# Reshaping an antibody interface on a helix-turn-helix regulator

The surface this antibody covers is mostly helical, with aromatic and aliphatic side chains lying among charged and polar ones. It belongs to a helix-turn-helix transcriptional regulator from Enterobacteriaceae, and the binder is an Fv, a pair of heavy-chain and light-chain variable domains. All structures and binding effects here come from computation rather than measurement.

Target sequence: MDSYKIAYLLSRIHEIEPLVYSLSVSTDITFTEKIKKIIESDLSRNWKLMDLRDILHMSEVSIRKKLEKENNNFNALVLDIRMHHAAKMITSTEKHINSIAYDVGYTSTSYFIRNFKSYFGITPKQFSLKVKRNN

Starting antibody: VH: QVQLVQSGAEVKKPGASVKVSCKGSGYTSTVYAMHWVRQAPGQRLEWIGEIIIQVNLIRYNQKFKGRVTLTVDISASTAYMELSSLRSEDTAVYYCARMRLALKSNNIWGQGTLVTVSS VL: DVVMTQSPLSLPVTPGEPASISCRSSQSLLFSNGKTYLNWYLQKPGQSPQLLIYGASNRASGVPDRFSGSGSGTDFTLKISRVEAEDVGVYYCMQQLERPHTFGQGTKVEIK

Co-folded model of the target and the binder:
Amino acid sequence: MDSYKIAYLLSRIHEIEPLVYSLSVSTDITFTEKIKKIIESDLSRNWKLMDLRDILHMSEVSIRKKLEKENNNFNALVLDIRMHHAAKMITSTEKHINSIAYDVGYTSTSYFIRNFKSYFGITPKQFSLKVKRNN
Amino acid sequence: QVQLVQSGAEVKKPGASVKVSCKGSGYTSTVYAMHWVRQAPGQRLEWIGEIIIQVNLIRYNQKFKGRVTLTVDISASTAYMELSSLRSEDTAVYYCARMRLALKSNNIWGQGTLVTVSS
Amino acid sequence: DVVMTQSPLSLPVTPGEPASISCRSSQSLLFSNGKTYLNWYLQKPGQSPQLLIYGASNRASGVPDRFSGSGSGTDFTLKISRVEAEDVGVYYCMQQLERPHTFGQGTKVEIK
Repeated sequence: MDSYKIAYLLSRIHEIEPLVYSLSVSTDITFTEKIKKIIESDLSRNWKLMDLRDILHMSEVSIRKKLEKENNNFNALVLDIRMHHAAKMITSTEKHINSIAYDVGYTSTSYFIRNFKSYFGITPKQFSLKVKRNN
Repeated sequence: QVQLVQSGAEVKKPGASVKVSCKGSGYTSTVYAMHWVRQAPGQRLEWIGEIIIQVNLIRYNQKFKGRVTLTVDISASTAYMELSSLRSEDTAVYYCARMRLALKSNNIWGQGTLVTVSS
Repeated sequence: DVVMTQSPLSLPVTPGEPASISCRSSQSLLFSNGKTYLNWYLQKPGQSPQLLIYGASNRASGVPDRFSGSGSGTDFTLKISRVEAEDVGVYYCMQQLERPHTFGQGTKVEIK
């Protein structure tokens, strides 16, 4: 069940306190986690805030404010997601770096490498060597 | 709200080891670094090292090479810093701090753990 | 190691007056992605450090507007436009461009 269907179901249930509490515990996800799942459903897409506006039927201001309440912002969240998946792909696959860059939403391999190095403090190649040597 | 709770103060003899724990709470789906920093009495803050939790990438300050070990128990949401071959100059408050890699700006610090090394 | 140098090291202030703290790095903190890796922290008496400014000029969440950071390259400034009693403590700059990450000596701000 995707995140918007969960949100819809929650909006229809508020009849008794024990039931609402139980459902809240089992389906309580943050707005950040909801955005993360949307982005991960199409990771190679060049995600912009207006894409979320159209998907969520929320203004960009509202999306920004809800993320800020969780100490987050859209660009940082996208960077976290892209870098996390890139690192996993380097660790678990034999894909070339340029393929990984495109798979996580970059159109430029060199820009991907700069962002990866800024994020992790080492290049994708150095990261690959380090994690394989430790395994 | 995410919090970092550290283990209690410790008194150790020279040559011993200490293992400080740092337990996180809340949601951990994002990639972050756990940093360890210490502050000896009246001194500036000093970076010990970092572990990037989800990819187990570890970096140490060379000053501590061979004496410090950083580990994580993901299932317990707990990071550990072990410092061995303790000396009196290792007496300090030890902090864990969680940094969000995307911003290099996380403002989540543990409460600190006083480690006293004395004969 | 990148050396971080703060001045002044002691800054007695009168509430309501402005304050300014300087931090200089031994090398540029500007990375090729256009970002600057300089943070400011406040450590209040008996407390853990707390982040005030990241990326030289961005206020952390919940930090009052009276705090501002500026500068680029090797020279950075933290300003408090109107000092309040709760602003006392030790202020640190820190660089996160190179490892080991390094802190300035600290600037002790206290009410005179």

Numbering is sequential along each chain and follows no antibody scheme. Each variant is compared with the parent sequence, meaning the best design so far.

## Heavy-chain Val31Met

Would the antibody bind better or worse after heavy-chain Val31Met? Far better, the prediction says. In CDR-H1, valine rests against the target's His84 and Tyr119. Methionine keeps those contacts and also reaches target Phe120. Its long, flexible side chain may suit this aromatic patch, although the binding pose shifts too, so the new contact may not be the whole reason. Met31 enters the parent sequence.

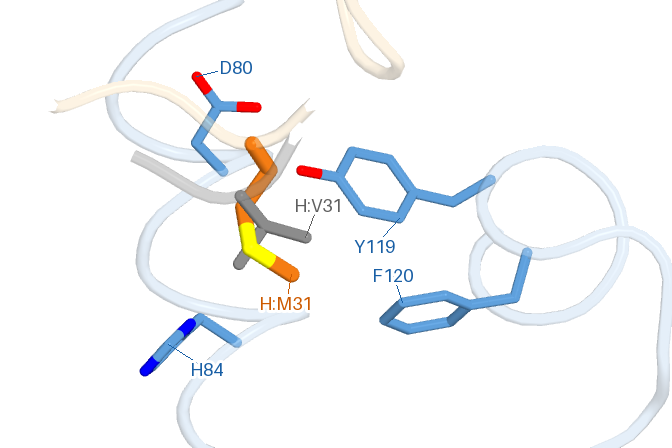
Heavy-chain Val31Met, with the old side chain gray, the new one orange, and target Asp80, His84, Tyr119 and Phe120 blue. Here and below, any dashes link polar atoms that lie close in one sampled model; the text follows the consensus of the predictions, so the two can differ.

## Heavy-chain Ala102Ile

Does heavy-chain Ala102Ile make this a better or a worse binder? A far worse one, as modelled. This CDR-H3 alanine nestles against the target's Ala76 and Leu79. With isoleucine, no reliable pose emerges. A branched side chain may crowd the helix, but there are no contacts to confirm it. Alanine stays.

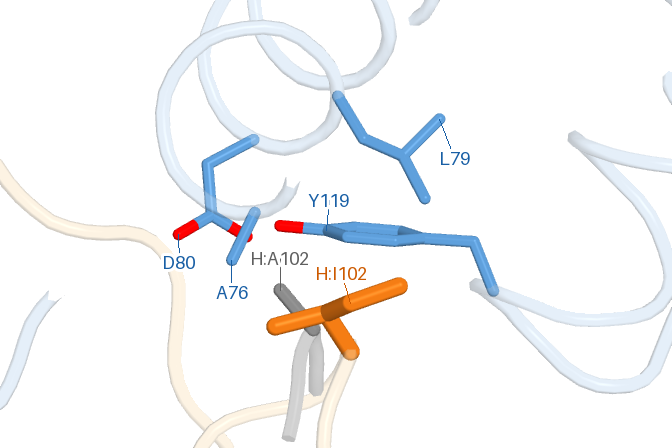
Heavy-chain Ala102Ile beside target Ala76, Leu79, Asp80 and Tyr119.

## Heavy-chain Thr30Arg

Suppose we swap in heavy-chain Thr30Arg. Is that an upgrade for binding? No, a predicted downgrade. Threonine in CDR-H1 only grazes the target's Asn72 and Asp80. Arginine could in principle pair with that aspartate, yet it makes no consistent target contact. So small a change in contacts hardly explains the loss. Threonine remains.

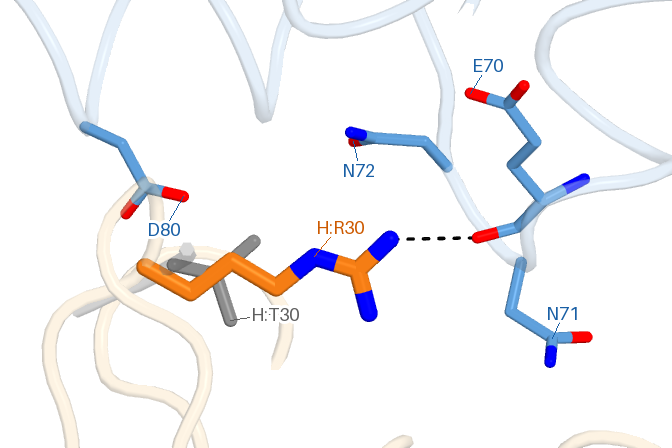
Heavy-chain Thr30Arg near target Glu70, Asn71, Asn72 and Asp80.

## Heavy-chain Leu101Ser

Which way does heavy-chain Leu101Ser shift affinity? Downward; predicted affinity drops sharply. The CDR-H3 leucine lies against target Tyr119, while the serine variant cannot be placed with confidence. Small, polar serine probably lacks the nonpolar surface to cover that ring, and the replacement is dropped.

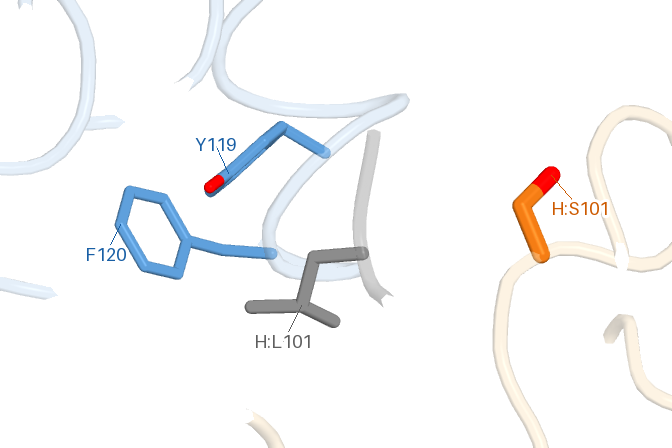
Heavy-chain Leu101Ser, laid onto the earlier design's pose, with target Tyr119 and Phe120.

## Heavy-chain Leu101Tyr

Does heavy-chain Leu101Tyr give the target a stronger partner than the parent sequence? No, it is predicted to be much weaker. Where leucine sits against target Tyr119, tyrosine might offer ring-to-ring packing, but the variant has no dependable pose. Its rigid shape may be a poor fit. Leucine is retained.

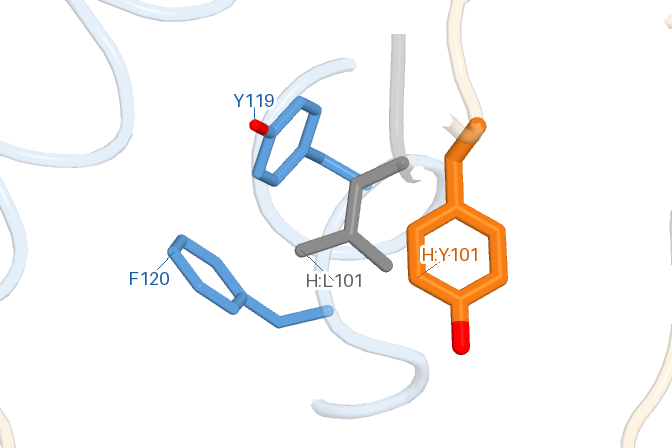
Heavy-chain Leu101Tyr beside target Tyr119 and Phe120.

## Heavy-chain Met31Gly

Would binding be better or worse after heavy-chain Met31Gly? Better, by prediction. Methionine's packing against the target's His84, Tyr119 and Phe120 gives way to faint contact with Asp80, His84 and Tyr119. Meanwhile, heavy-chain Thr30 settles against target His84. Glycine has no side chain and allows unusual backbone angles, so it may let the loop seat itself more comfortably. Gly31 replaces methionine in the parent sequence.

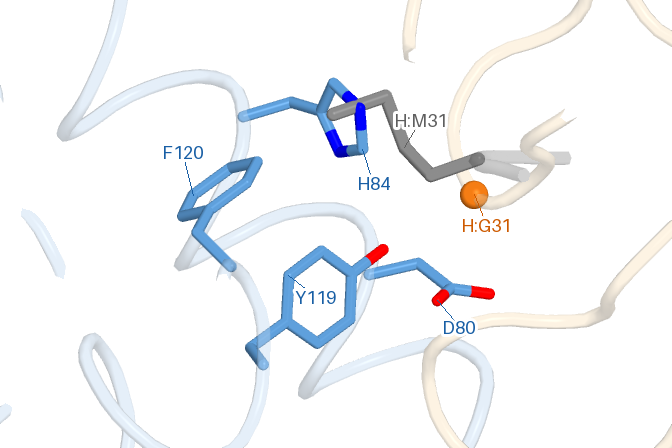
Heavy-chain Met31Gly with target Asp80, His84, Tyr119 and Phe120.

## Heavy-chain Leu101Met

Does heavy-chain Leu101Met turn this into a better or a worse binder? Neither; predicted binding stays comparable. Methionine preserves leucine's contact with target Tyr119 and adds target Phe120. Being nonpolar and similar in size, it plausibly does the same job, and the extra contact brings no clear gain. The parent sequence keeps leucine.

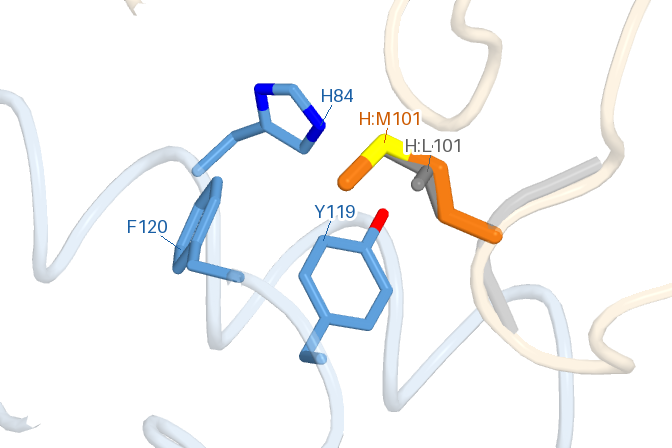
Heavy-chain Leu101Met near target His84, Tyr119 and Phe120.

## Heavy-chain Leu101Pro

Suppose heavy-chain Leu101Pro goes in. Would that be an upgrade? No, a large computed downgrade. Proline still meets target Tyr119, but hydrogen bonds vanish between heavy-chain Lys104 and that tyrosine's backbone, and between light-chain Asn33 and target Ser118. Heavy-chain Leu57 also leaves target Ile122. Proline's constrained backbone may bend CDR-H3 and unsettle the wider interface, and it is not kept.

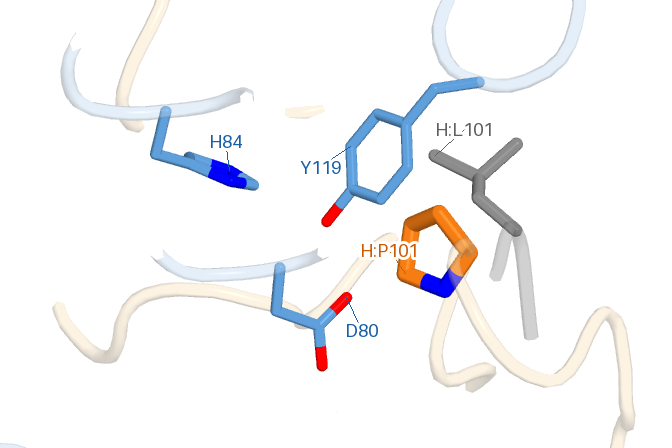
Heavy-chain Leu101Pro with target Asp80, His84 and Tyr119.

## Heavy-chain Ala102Trp

In which direction does heavy-chain Ala102Trp move affinity? Steeply downward, in the model. Tryptophan touches the target's Ala76 and Leu79, as alanine does, but heavy-chain Lys104 loses its hydrogen bonds to the backbone of target Ser118 and Tyr119. The bulky ring probably displaces the loop enough to pull the lysine away. Alanine keeps its place.

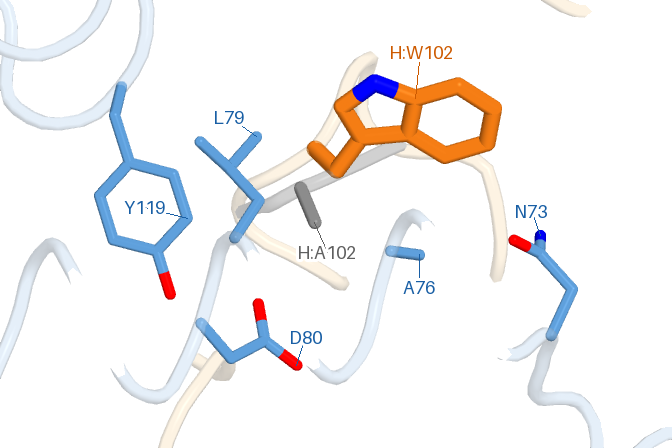
Heavy-chain Ala102Trp among target Asn73, Ala76, Leu79, Asp80 and Tyr119.

## Heavy-chain Leu101Tyr, with Gly31 in place

Does heavy-chain Leu101Tyr make a stronger partner in this newer parent sequence? No, a far weaker one is expected. Tyrosine, like leucine, contacts target Tyr119. In CDR-H2, however, heavy-chain Val55 loses target Phe120, and heavy-chain Leu57 trades target Ile122 for Phe127. Making room for the ring seems to disturb the neighboring loop's packing. Leucine stays.

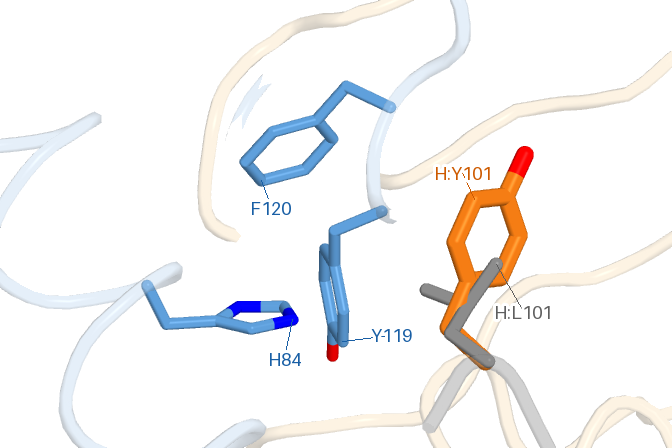
Heavy-chain Leu101Tyr near target His84, Tyr119 and Phe120.

## Heavy-chain Gly31Phe

Would the antibody bind better or worse with heavy-chain Gly31Phe? Worse, according to the prediction. Where glycine only brushes the surface, phenylalanine presses against the target's Lys36, Leu77, Asp80, Ile81 and His84. The backbone of heavy-chain Ala102 also gains a hydrogen bond to target Asp80, but heavy-chain Thr30 comes off target His84. The added packing may not repay the change in how the loop sits, so glycine remains.

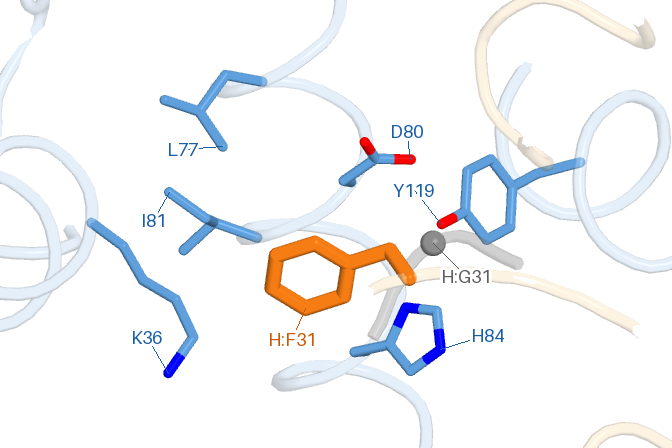
Heavy-chain Gly31Phe among target Lys36, Leu77, Asp80, Ile81, His84 and Tyr119.

## Light-chain Tyr37Phe

Does light-chain Tyr37Phe make a better or a worse binder? A better binder, as computed. This CDR-L1 tyrosine hydrogen-bonds to target Ser118, whereas phenylalanine, lacking the hydroxyl, simply leans against it. Light-chain Asn33 gains a hydrogen bond to target Asn115, and heavy-chain Lys104 gains packing against target Tyr119. Burying a hydroxyl costs its interactions with water, so the old bond may be worth less than the new fit. Phe37 joins the parent sequence.

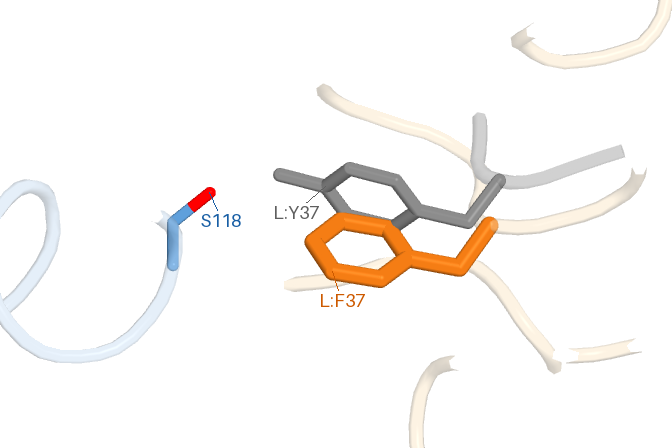
Light-chain Tyr37Phe beside target Ser118.

## Heavy-chain Ala102Ile, with Gly31 and light-chain Phe37 in place

Suppose heavy-chain Ala102Ile is introduced now. Is it an upgrade? No, the model gives a downgrade. Isoleucine keeps the target's Ala76 and Leu79 and adds Tyr119. Heavy-chain Thr30 and Val55 and light-chain Asn33 gain packing against target Asp80, His84 and Arg114, respectively.

Hydrogen bonds break, however, from the heavy-chain Gly31 backbone to target His84, from heavy-chain Arg100 to target Asn72, and from heavy-chain Lys104 to the target's Ser118 backbone. Such bonds need precise geometry, which the extra bulk probably upsets. Alanine is retained.

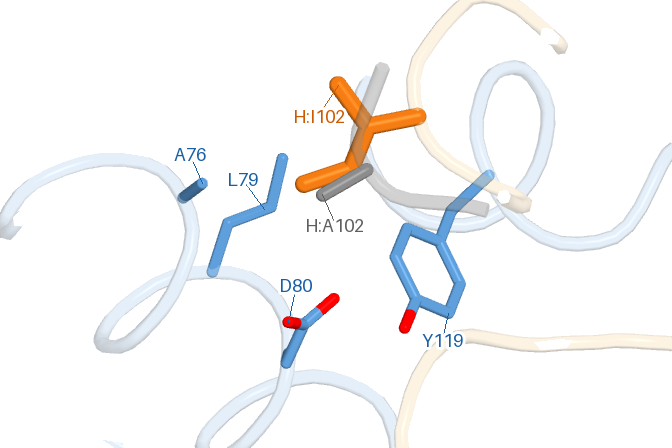
Heavy-chain Ala102Ile with target Ala76, Leu79, Asp80 and Tyr119.

## Heavy-chain Gly31Gln

Which way does heavy-chain Gly31Gln push affinity? Downward; it is expected to fall. In the current parent sequence, the glycine backbone hydrogen-bonds to target His84. Glutamine instead lies against target Asp80, and the backbone of heavy-chain Thr30 takes over the bond to the histidine. This suggests that the loop shifts into a less favorable arrangement. Glycine stays.

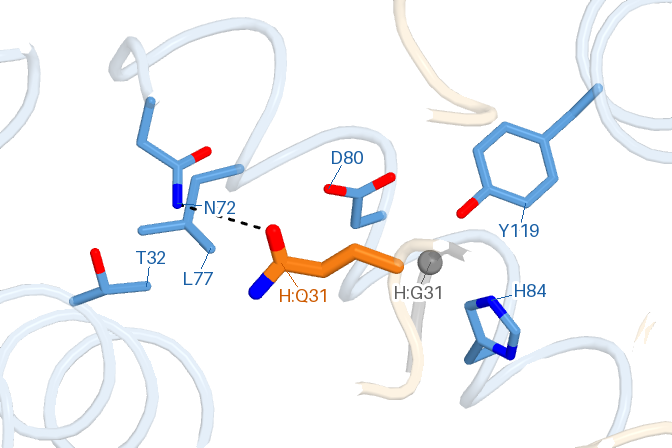
Heavy-chain Gly31Gln among target Thr32, Asn72, Leu77, Asp80, His84 and Tyr119.

## Heavy-chain Ala102Leu

Does heavy-chain Ala102Leu offer the target a stronger partner? No, a much weaker one in the prediction. On the target, leucine keeps Leu79, gives up Ala76 and reaches Ser118 and Tyr119. Heavy-chain Lys104 loses its hydrogen bonds to the backbone of that serine and tyrosine, and heavy-chain Leu57 loses target Ile122. The new leucine appears to intrude where the lysine binds, and it is set aside.

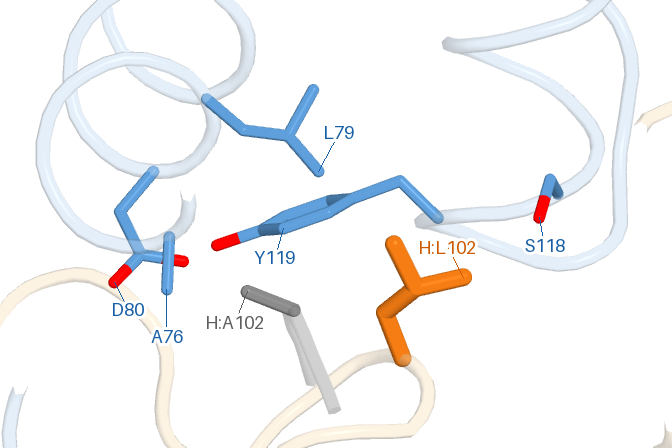
Heavy-chain Ala102Leu near target Ala76, Leu79, Asp80, Ser118 and Tyr119.

## Heavy-chain Thr30Ser

Would binding be better or worse after heavy-chain Thr30Ser? Neither; it is predicted to be similar. Serine contacts target His84 just as threonine does, which suggests that threonine's extra methyl group contributes little. The parent sequence is unchanged.

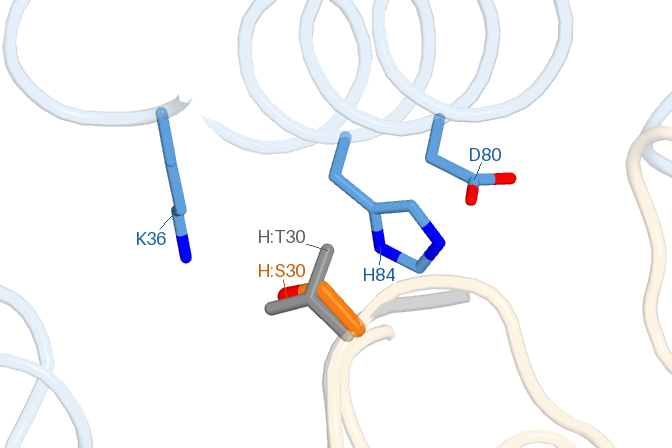
Heavy-chain Thr30Ser beside target Lys36, Asp80 and His84.

## Heavy-chain Leu103Val

Does heavy-chain Leu103Val leave a better or a worse binder? Neither; modelled binding is comparable. The CDR-H3 leucine rests on target Ala76, while the shorter valine has no lasting target contact. Heavy-chain Thr30 picks up target Asp80, and light-chain Asn33 loses its hydrogen bond to target Asn115. These changes may cancel, or the leucine's contact may matter little. Leucine remains.

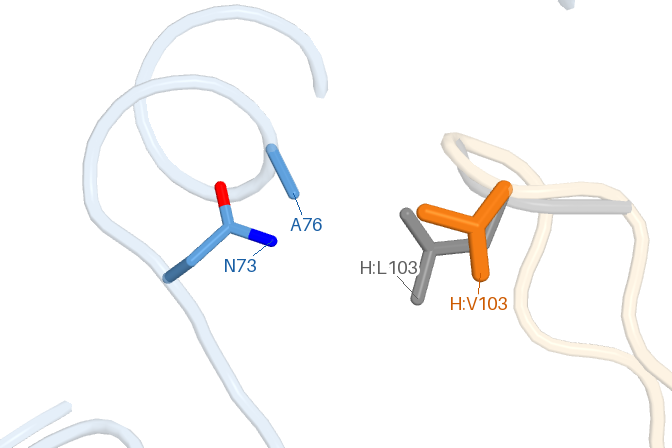
Heavy-chain Leu103Val with target Asn73 and Ala76.

## Heavy-chain Val31Gly + light-chain Tyr37Phe

The best design overall carries heavy-chain Val31Gly + light-chain Tyr37Phe, with the glycine reached by way of methionine. Its interface is confidently modelled, and it is predicted to bind far better than the starting antibody.

Final antibody: VH: QVQLVQSGAEVKKPGASVKVSCKGSGYTSTGYAMHWVRQAPGQRLEWIGEIIIQVNLIRYNQKFKGRVTLTVDISASTAYMELSSLRSEDTAVYYCARMRLALKSNNIWGQGTLVTVSS VL: DVVMTQSPLSLPVTPGEPASISCRSSQSLLFSNGKTFLNWYLQKPGQSPQLLIYGASNRASGVPDRFSGSGSGTDFTLKISRVEAEDVGVYYCMQQLERPHTFGQGTKVEIK

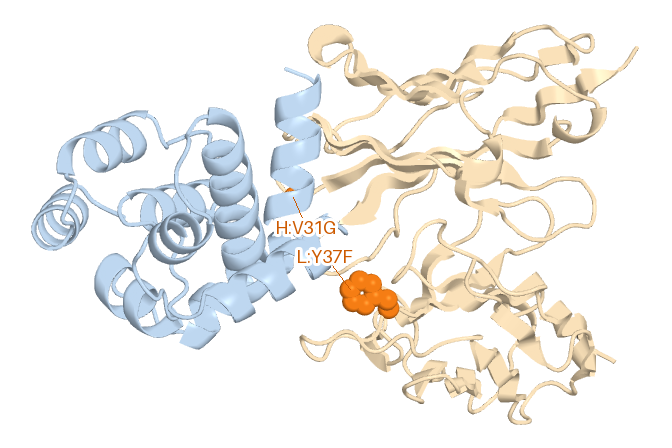
The whole final complex, with the target pale blue, the binder pale orange and the side chains that differ from the start as orange spheres.

## What this target wants from a binder

The predictions favor nonpolar packing framed by well-placed polar contacts. Heavy-chain Ile52, Val55 and Leu57 cover the target patch around Phe120, Ile122 and Phe127. Heavy-chain Arg100 forms a salt bridge with target Asp80, while heavy-chain Arg59 and Lys104 hydrogen-bond to the target backbone between Ser118 and Phe120. None of these antibody residues is replaced here, so their importance is inferred from their contacts.

In CDR-H3, the predictions favor a medium-sized, flexible, nonpolar side chain at heavy-chain 101, either leucine or methionine, against target Tyr119. Serine, proline and tyrosine all fare far worse. Heavy-chain 102 does best as a small alanine against target Ala76 and Leu79, ahead of isoleucine, leucine and tryptophan. Heavy-chain 103 accepts leucine or valine.

Near target His84, heavy-chain 31 does best as glycine. Size alone is not the rule, since methionine far outperforms valine, but methionine, phenylalanine and glutamine all trail glycine. Heavy-chain 30 accepts threonine or serine, whereas arginine is a setback in the parent sequence where it is tried. Beside target Ser118, where light-chain Phe31 and Asn33 also make contact, light-chain 37 favors phenylalanine over tyrosine.

Above all, the predictions argue against adding bulk that gains contacts at the expense of existing ones, especially the hydrogen bonds from heavy-chain Lys104 to the target backbone.